# An antibody Fv against a Burkholderia PAAR domain

We start with an antibody Fv, a heavy and a light variable domain, set against a PAAR domain-containing protein from Burkholderia.

Here is the target: MTRSLIVLGNTSTHGGAVQTATTGLMVNGIPVAGHGDILQCPMHGPVALQASGSGMQSNGKAPIRDGDTAACGATLIASRSRVTWAG

And here is the starting design: VH: EVQLVQSGAEVKKPGESLKISCKGSGYTFTDYFLGWVRQMPGKGLEWMGVIDPKESKARYSPSFQGQVTISADKSISTAYLQWSSLKASDTAMYYCARLHIRTSRDDSGFYLDVWGKGTTVTVSS VL: QSVLTQPPSASGTPGQRVTISCSGSSSNIRFNDVYWYQQLPGTAPKLFIYRDDERASGVPDRFSGSKSGTSASLAISGLRSEDEADYYCAAFDRSDGELVFGTGTKVTVL

In silico complex, binder last:
Amino acid sequence: MTRSLIVLGNTSTHGGAVQTATTGLMVNGIPVAGHGDILQCPMHGPVALQASGSGMQSNGKAPIRDGDTAACGATLIASRSRVTWAG
Amino acid sequence: EVQLVQSGAEVKKPGESLKISCKGSGYTFTDYFLGWVRQMPGKGLEWMGVIDPKESKARYSPSFQGQVTISADKSISTAYLQWSSLKASDTAMYYCARLHIRTSRDDSGFYLDVWGKGTTVTVSS
Amino acid sequence: QSVLTQPPSASGTPGQRVTISCSGSSSNIRFNDVYWYQQLPGTAPKLFIYRDDERASGVPDRFSGSKSGTSASLAISGLRSEDEADYYCAAFDRSDGELVFGTGTKVTVL
Repeated sequence: MTRSLIVLGNTSTHGGAVQTATTGLMVNGIPVAGHGDILQCPMHGPVALQASGSGMQSNGKAPIRDGDTAACGATLIASRSRVTWAG
Repeated sequence: EVQLVQSGAEVKKPGESLKISCKGSGYTFTDYFLGWVRQMPGKGLEWMGVIDPKESKARYSPSFQGQVTISADKSISTAYLQWSSLKASDTAMYYCARLHIRTSRDDSGFYLDVWGKGTTVTVSS
Repeated sequence: QSVLTQPPSASGTPGQRVTISCSGSSSNIRFNDVYWYQQLPGTAPKLFIYRDDERASGVPDRFSGSKSGTSASLAISGLRSEDEADYYCAAFDRSDGELVFGTGTKVTVL
């Protein structure tokens, strides 16, 4: 249902970090990533993030939530989230 | 206990090939990525690259792309670092290390949690 | 190419507090976790601090980590002779797509 938002710099089950976050949303001054933003994966290089949520969007992009995946199969992990998004 | 056992010291001449090994034990080898770190004499640590032993897929730091080959044989829980033609500048200590893979919010991070003791490679003419 | 910069050396007498800085950038330290490794002479590095400020198992509580902006710091309080070692910070750099180590700091106990 609702899950924490993924922001710039958040990591994944492959390690690495979210490289781009272009939704225009902010959580405590840190940009929120959306569908098609990039995870820099130490194993697979730059890979696209895949939103699993509803049609609700910001800047034409669905926000990425804790547990969403990157194209390489990595699962995104929100380390500390104060804002959630309904799926 | 989780261990990474590296092959013994090597003394080589320029132009020779070399393959050094890192055997994992005490854990499921294919559940973790494994990285290689170079330390030249008297210098700091340098990231060389990583391998996913499950897929036998390696990714290299740009400084090492084309310089070495990282491989693994998951049937014997062993990773390898290989040179086709050694240079004197390859003289260094080489460590393998296990990359911690995040399994939950509380088990988070991207770090080298288990290190081998290192393999000294000396290349001299 | 990204580099995490550390002072080449630091020293203190037994019982003193020593701090080691680690300077990075917004593509690594600011938004990504910082790790610290201790390397005793002639041995492999060992993880001491992870996630900026958490001690690894078995690490004495006189070791502490902190982070502010694009800089991180390792502090050793109550310095002991066994703390004489090289210390390296590390972080993932999201621009380079790889782990980056600091330049290393040799701690000498006088």

Every structure and outcome we discuss is computed, with nothing measured at the bench. Numbering runs sequentially along each chain, not by an antibody convention.

The Fv sits mostly on target loops. Heavy Phe33, Val50, Asp52, Lys57 and Arg59 gather around target Met43, and heavy Arg105 forms a salt bridge with target Asp66. Light Phe31 covers target Leu8 and Ile30, while light Phe92 and Arg94 lie along the target stretch from Gly16 to Gln19. Each trial makes swaps in the best design so far, the incumbent.

## Heavy CDR-H2 and the CDR3 loops

Consider heavy Arg59 to Gly, heavy Arg102 to Tyr and light Ser95 to Lys, which together are predicted to worsen binding greatly. Heavy Arg59 hydrogen-bonds to the backbone of target Pro42 and rests against Pro42, Met43 and Gly45, whereas the other two original residues only graze the target. The variant has no reliable placement, so we cannot read its contacts. Losing the arginine at heavy 59 is a plausible cause, but three things change at once.

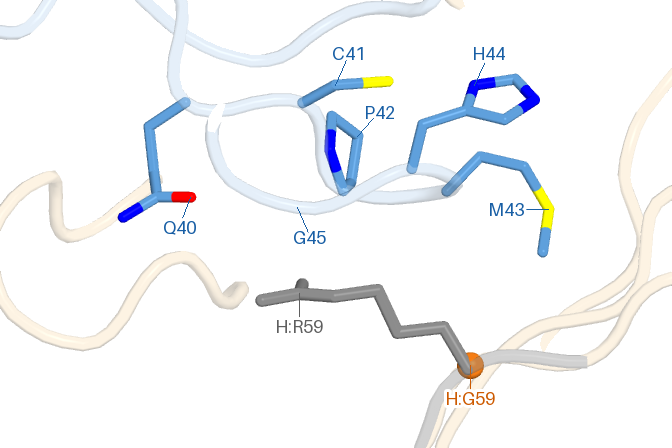
Heavy Arg59 to Gly, overlaid on the earlier design's pose near target Pro42 and Met43, with old side chains gray, new ones orange and target residues blue. These views use one predicted model apiece and draw its polar contacts as dashes; the discussion ignores those that don't recur across predictions.

According to the structural model, light Arg94 to Phe increases binding to the target. The ring keeps the arginine's packing on target Leu8, Ala17 and Gln19, and the residue's backbone now hydrogen-bonds to target Gln40 as well as Gln19. A flat, nonpolar side chain probably suits this uncharged patch better. This design becomes the incumbent.

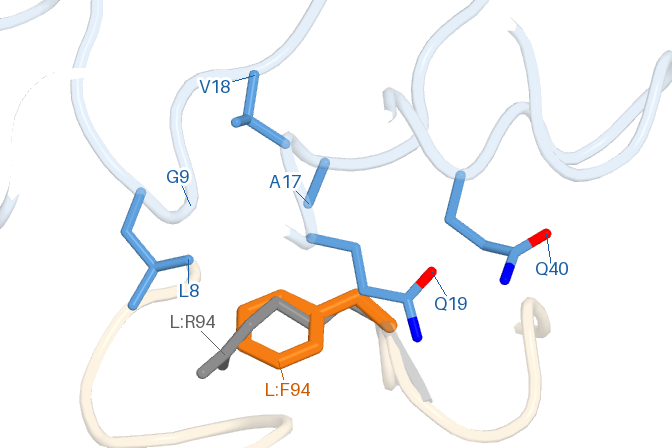
Light Arg94 to Phe beside target Leu8, Ala17, Gln19 and Gln40.

Modeling suggests that, with heavy Phe110 to Tyr, the binder loses affinity. Tyrosine keeps target Pro42 and adds Gly15, but the neighbours shift. Heavy Phe33 leaves target His14, heavy Arg102 leaves target Ile77, and heavy Arg59 trades its bond to the target Cys41 backbone for packing on Pro42. The cost may lie in that rearrangement, and phenylalanine stays.

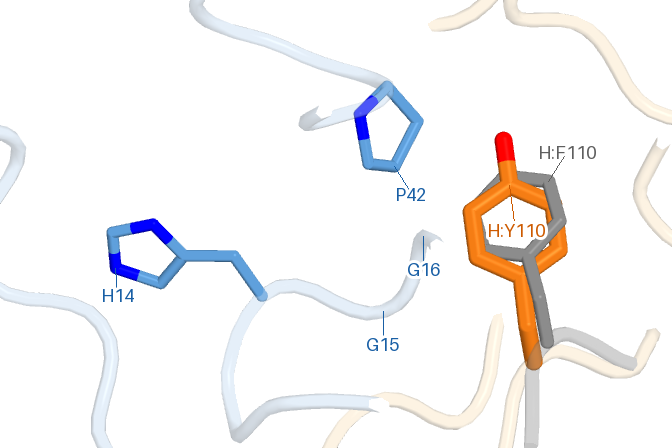
Heavy Phe110 to Tyr near target Gly15 and Pro42.

For heavy Arg105 to His, Ser108 to Asn and Gly109 to Tyr, the predicted direction of binding is downward. Histidine, shorter and mostly neutral, only brushes target Asp66 where arginine makes a salt bridge. The other two positions give up a faint touch on target Thr11 and find no lasting partner. The missing charge pair is the likeliest explanation, though it is not isolated, and we drop all three.

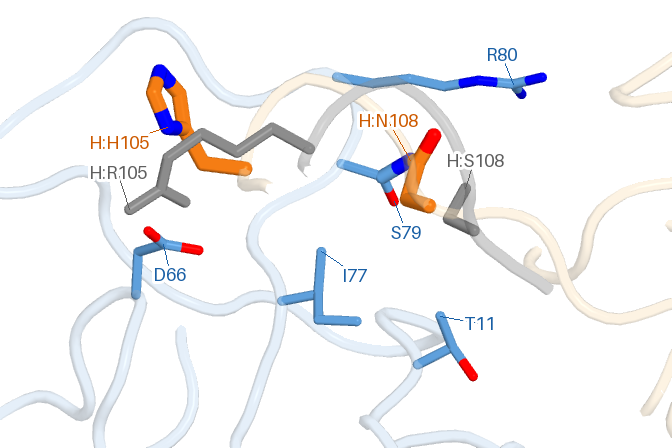
Heavy Arg105 to His and Ser108 to Asn, with target Thr11, Asp66 and Ile77.

The binder bearing heavy Arg59 to His is predicted to engage the target less tightly than the incumbent does. Histidine packs on target Pro42 and Met43 but loses arginine's hydrogen bonds to the backbone of Cys41 and Pro42. This single swap suggests that the position needs a long donor able to reach those carbonyls. Arginine stays.

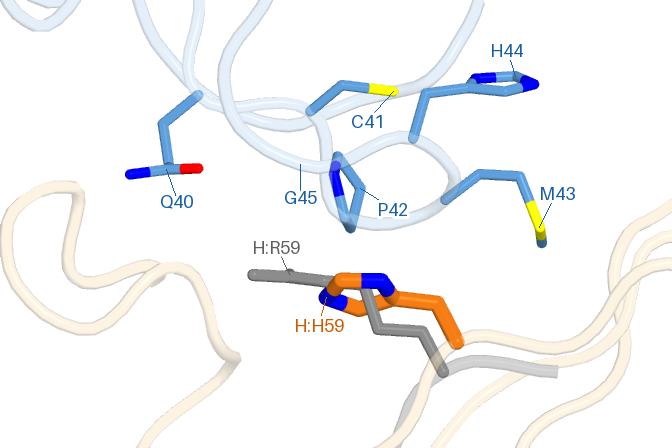
Heavy Arg59 to His against target Cys41, Pro42 and Met43.

## The light-chain loops and CDR-H3

My reading of the prediction is that heavy Ser108 to Pro with light Phe31 to Tyr strengthens binding. Proline packs on target Ile77, where serine only grazes Thr11, and it may also stiffen the loop. Tyrosine preserves the aromatic cover over target Leu8 and Ile30. The gain comes even though heavy Arg59 loses its bond to target Cys41 and heavy Arg102 slips off Ile77. We cannot divide the credit, and both swaps go forward.

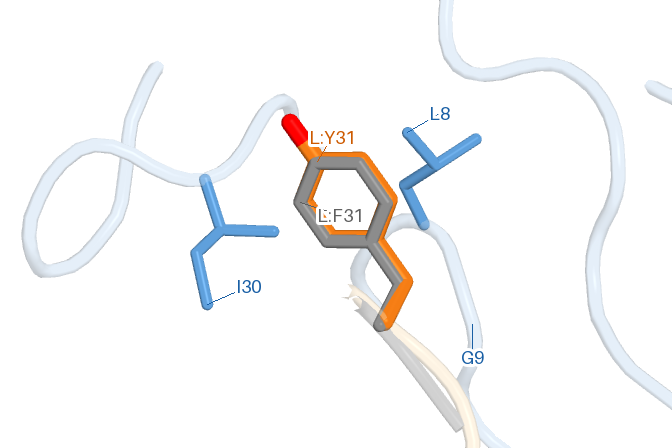
Light Phe31 to Tyr beside target Leu8, Gly9 and Ile30.

Consider light Ser95 to Asn, which is expected to improve binding. Serine hardly reaches target Gln19 or Gln40, while the longer asparagine hydrogen-bonds to Gln19. Amides can both donate and accept, so this pairing plausibly accounts for the gain. Asparagine joins the incumbent.

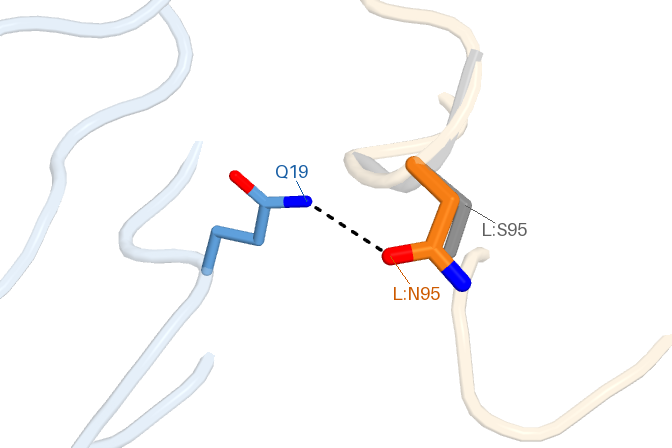
Light Ser95 to Asn next to target Gln19.

According to the model, heavy Phe110 to Tyr, tried again on this incumbent, leaves binding essentially unaffected. Both rings lie on target Gly15 and Pro42, and this time no contacts shift elsewhere. The effect of the hydroxyl apparently depends on the surrounding design. We keep phenylalanine.

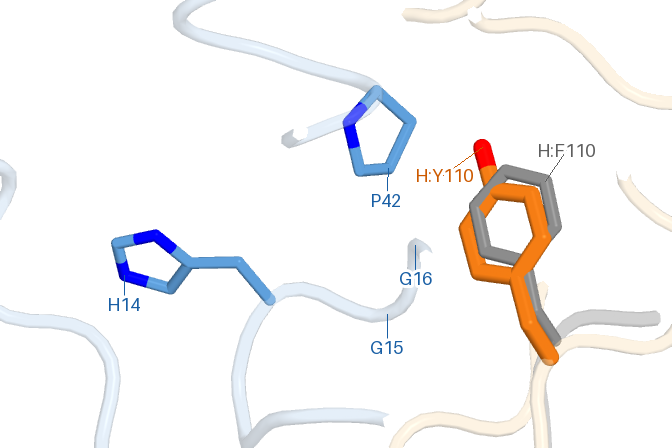
Heavy Phe110 to Tyr with target His14, Gly15, Gly16 and Pro42.

Modeling suggests that, with heavy Phe110 to Tyr, light Asn32 to Leu and light Phe94 to Met, the binder loses affinity. Tyrosine has the same partners as before, and leucine turns a slight touch on target Gly9 and Ala17 into packing. Methionine keeps the backbone hydrogen bonds but gives up phenylalanine's contact with those same two residues. Either light-chain swap could be responsible, and the set is discarded.

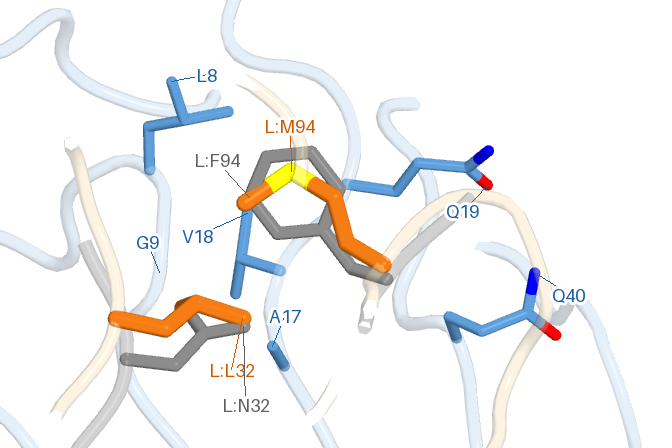
Light Phe94 to Met and Asn32 to Leu around target Leu8, Gly9, Ala17 and Gln19.

For heavy Thr103 to Ser, the predicted change in binding is close to none. Threonine has no persistent partner, and serine only skims target Thr13. A methyl group seems to matter little this far from the surface, so the incumbent stands.

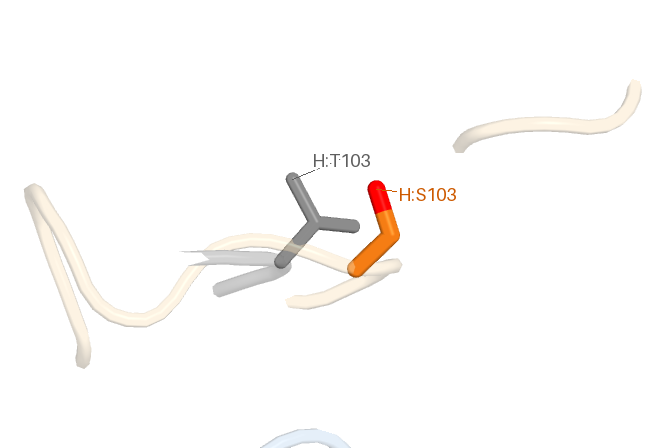
Heavy Thr103 to Ser, with no target residue near enough to draw.

## Around target His14, Gln40 and Met43

The binder bearing light Gly97 to Ser is expected to hold the target less tightly than the incumbent does. Glycine sits just off target Gln40 and Pro42, whereas serine packs on Gln40 and hydrogen-bonds to it. But light Phe94 exchanges its backbone bond to Gln40 for packing, and heavy Arg59 loses its bond to the target Pro42 backbone. The new bond seems to disrupt an arrangement worth more than it adds. Glycine stays.

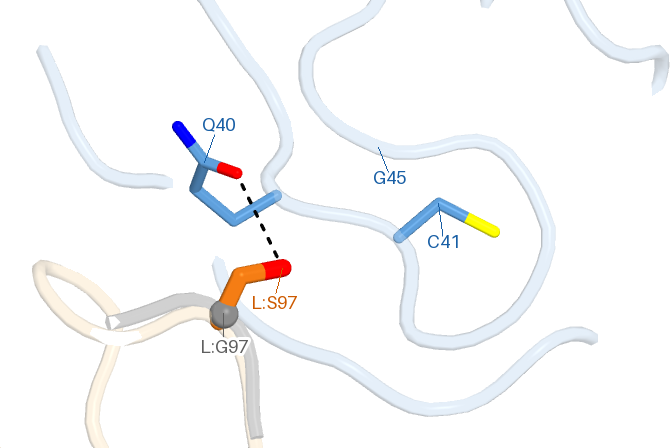
Light Gly97 to Ser near target Gln40, Cys41 and Gly45.

My reading of the model is that heavy Ile101 to Val leaves binding about unchanged. Isoleucine grazes target Thr13 and His14, and the smaller valine settles against His14. Either branched hydrophobe appears to fit, and we keep isoleucine.

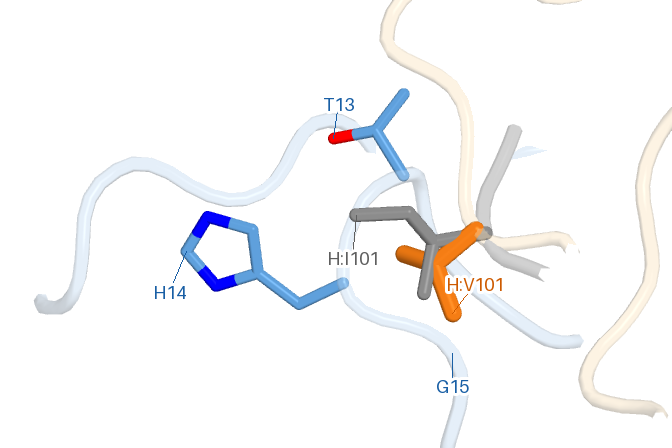
Heavy Ile101 to Val beside target Thr13, His14 and Gly15.

Consider heavy Phe110 to Trp with light Gly97 to Tyr, a pair predicted to worsen binding greatly. Both original residues border target Pro42, and the variant cannot be placed with any confidence. Two enlarged side chains probably overcrowd this spot, although no new contacts are available to confirm it. Neither is kept.

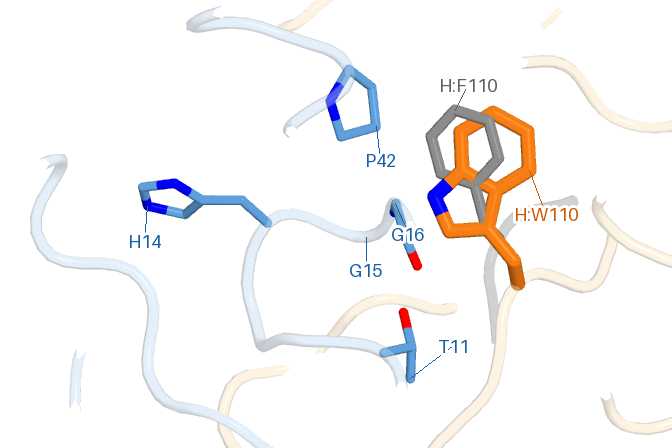
Heavy Phe110 to Trp near target His14, Gly15 and Pro42.

According to the structural model, heavy Phe33 to His, light Asn32 to Leu and light Asp96 to Thr together decrease binding. Histidine holds target Met43 but loses phenylalanine's contact with His14. Heavy Asp52 also comes off Met43, and heavy Phe110 off target Gly15. Leucine again packs on target Gly9 and Ala17, while threonine brushes target Gln40, where aspartate has no stable contact. Looser heavy-chain packing may explain the loss, but leucine has now featured in two losing sets. The incumbent stands.

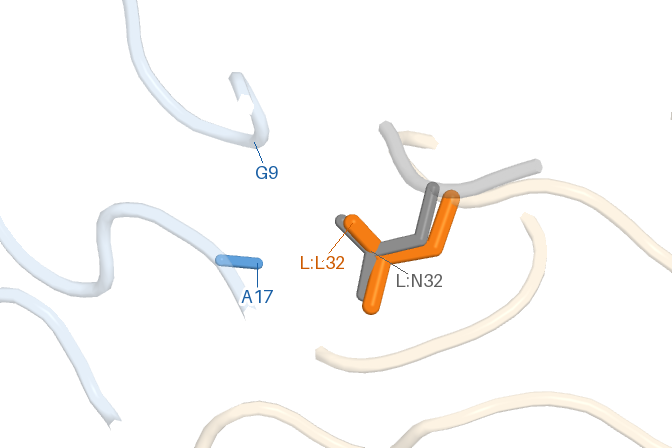
Light Asn32 to Leu against target Gly9 and Ala17.

Modeling suggests that, with heavy Ile101 to Val, Asp106 to Glu and Phe110 to Tyr, the binder gains affinity. Valine packs on target His14, tyrosine retains Gly15 and Pro42, and neither acid at heavy 106 makes a lasting contact. The valine and tyrosine swaps were each neutral alone on this incumbent, and glutamate is untested alone, so the contacts do not explain the gain. All three go forward.

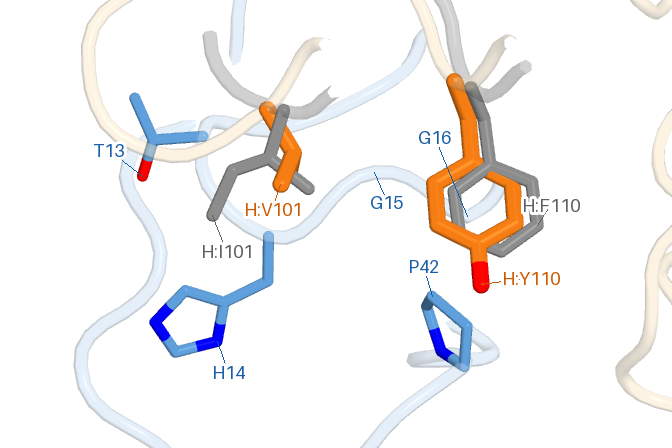
Heavy Phe110 to Tyr and Ile101 to Val, with target His14, Gly15 and Pro42.

For heavy Val50 to Phe with Arg59 to Met, predicted binding heads downward. Phenylalanine adds target Pro42 to valine's contact with Met43. Methionine keeps Met43 but cannot make arginine's bonds to the target Cys41 and Pro42 backbone. Heavy Phe33 and Lys57 also lose packing on target His14 and His44, respectively. New contacts, including a salt bridge from light Asp33 to target Arg80, do not compensate. This fits a need for arginine at heavy 59, though the added ring may contribute, and we drop both swaps.

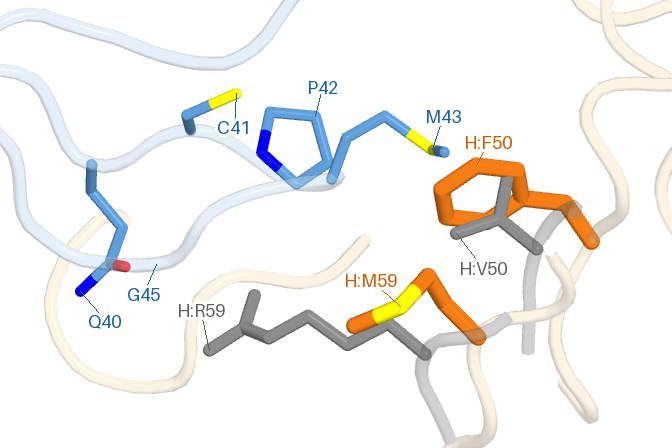
Heavy Arg59 to Met and Val50 to Phe around target Cys41, Pro42 and Met43.

## The whole interface

The best design overall carries heavy Val101, Glu106, Pro108 and Tyr110, with light Tyr31, Phe94 and Asn95. It is predicted to bind far better than the start, and its modelled interface is confident.

Its sequence is: VH: EVQLVQSGAEVKKPGESLKISCKGSGYTFTDYFLGWVRQMPGKGLEWMGVIDPKESKARYSPSFQGQVTISADKSISTAYLQWSSLKASDTAMYYCARLHVRTSREDPGYYLDVWGKGTTVTVSS VL: QSVLTQPPSASGTPGQRVTISCSGSSSNIRYNDVYWYQQLPGTAPKLFIYRDDERASGVPDRFSGSKSGTSASLAISGLRSEDEADYYCAAFDFNDGELVFGTGTKVTVL

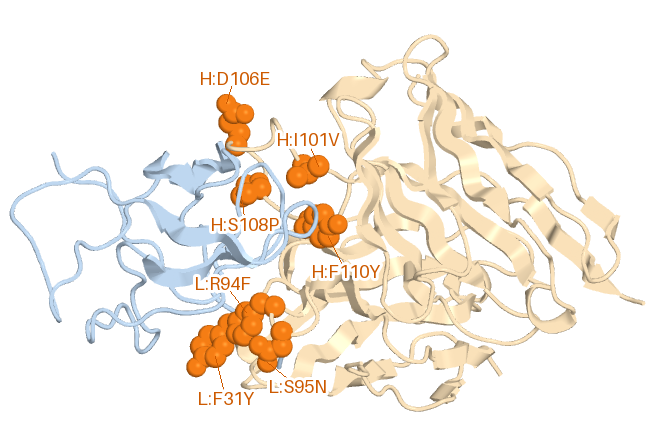
The final complex, with the target pale blue, the binder pale orange and side chains that differ from the start as orange spheres.

So what does this target want? The predictions favor two arginines: heavy 59 to donate hydrogen bonds to the target Cys41 and Pro42 backbone, and heavy 105 to pair with target Asp66. They favor aromatic rings at heavy 33 over target His14 and Met43, at heavy 110 and light 92 around target Pro42, and at light 31 and 94 over target Leu8. An amide at light 95 suits target Gln19. Compact nonpolar residues fit at heavy 101 and 108, against target His14 and Ile77, though neither shows a gain on its own.

The predictions argue against replacing either arginine, against a side chain at light 97, and, less certainly, against tryptophan at heavy 110 or leucine at light 32. Above all, they favor new contacts that leave the network around target Gln40 and Pro42 largely intact.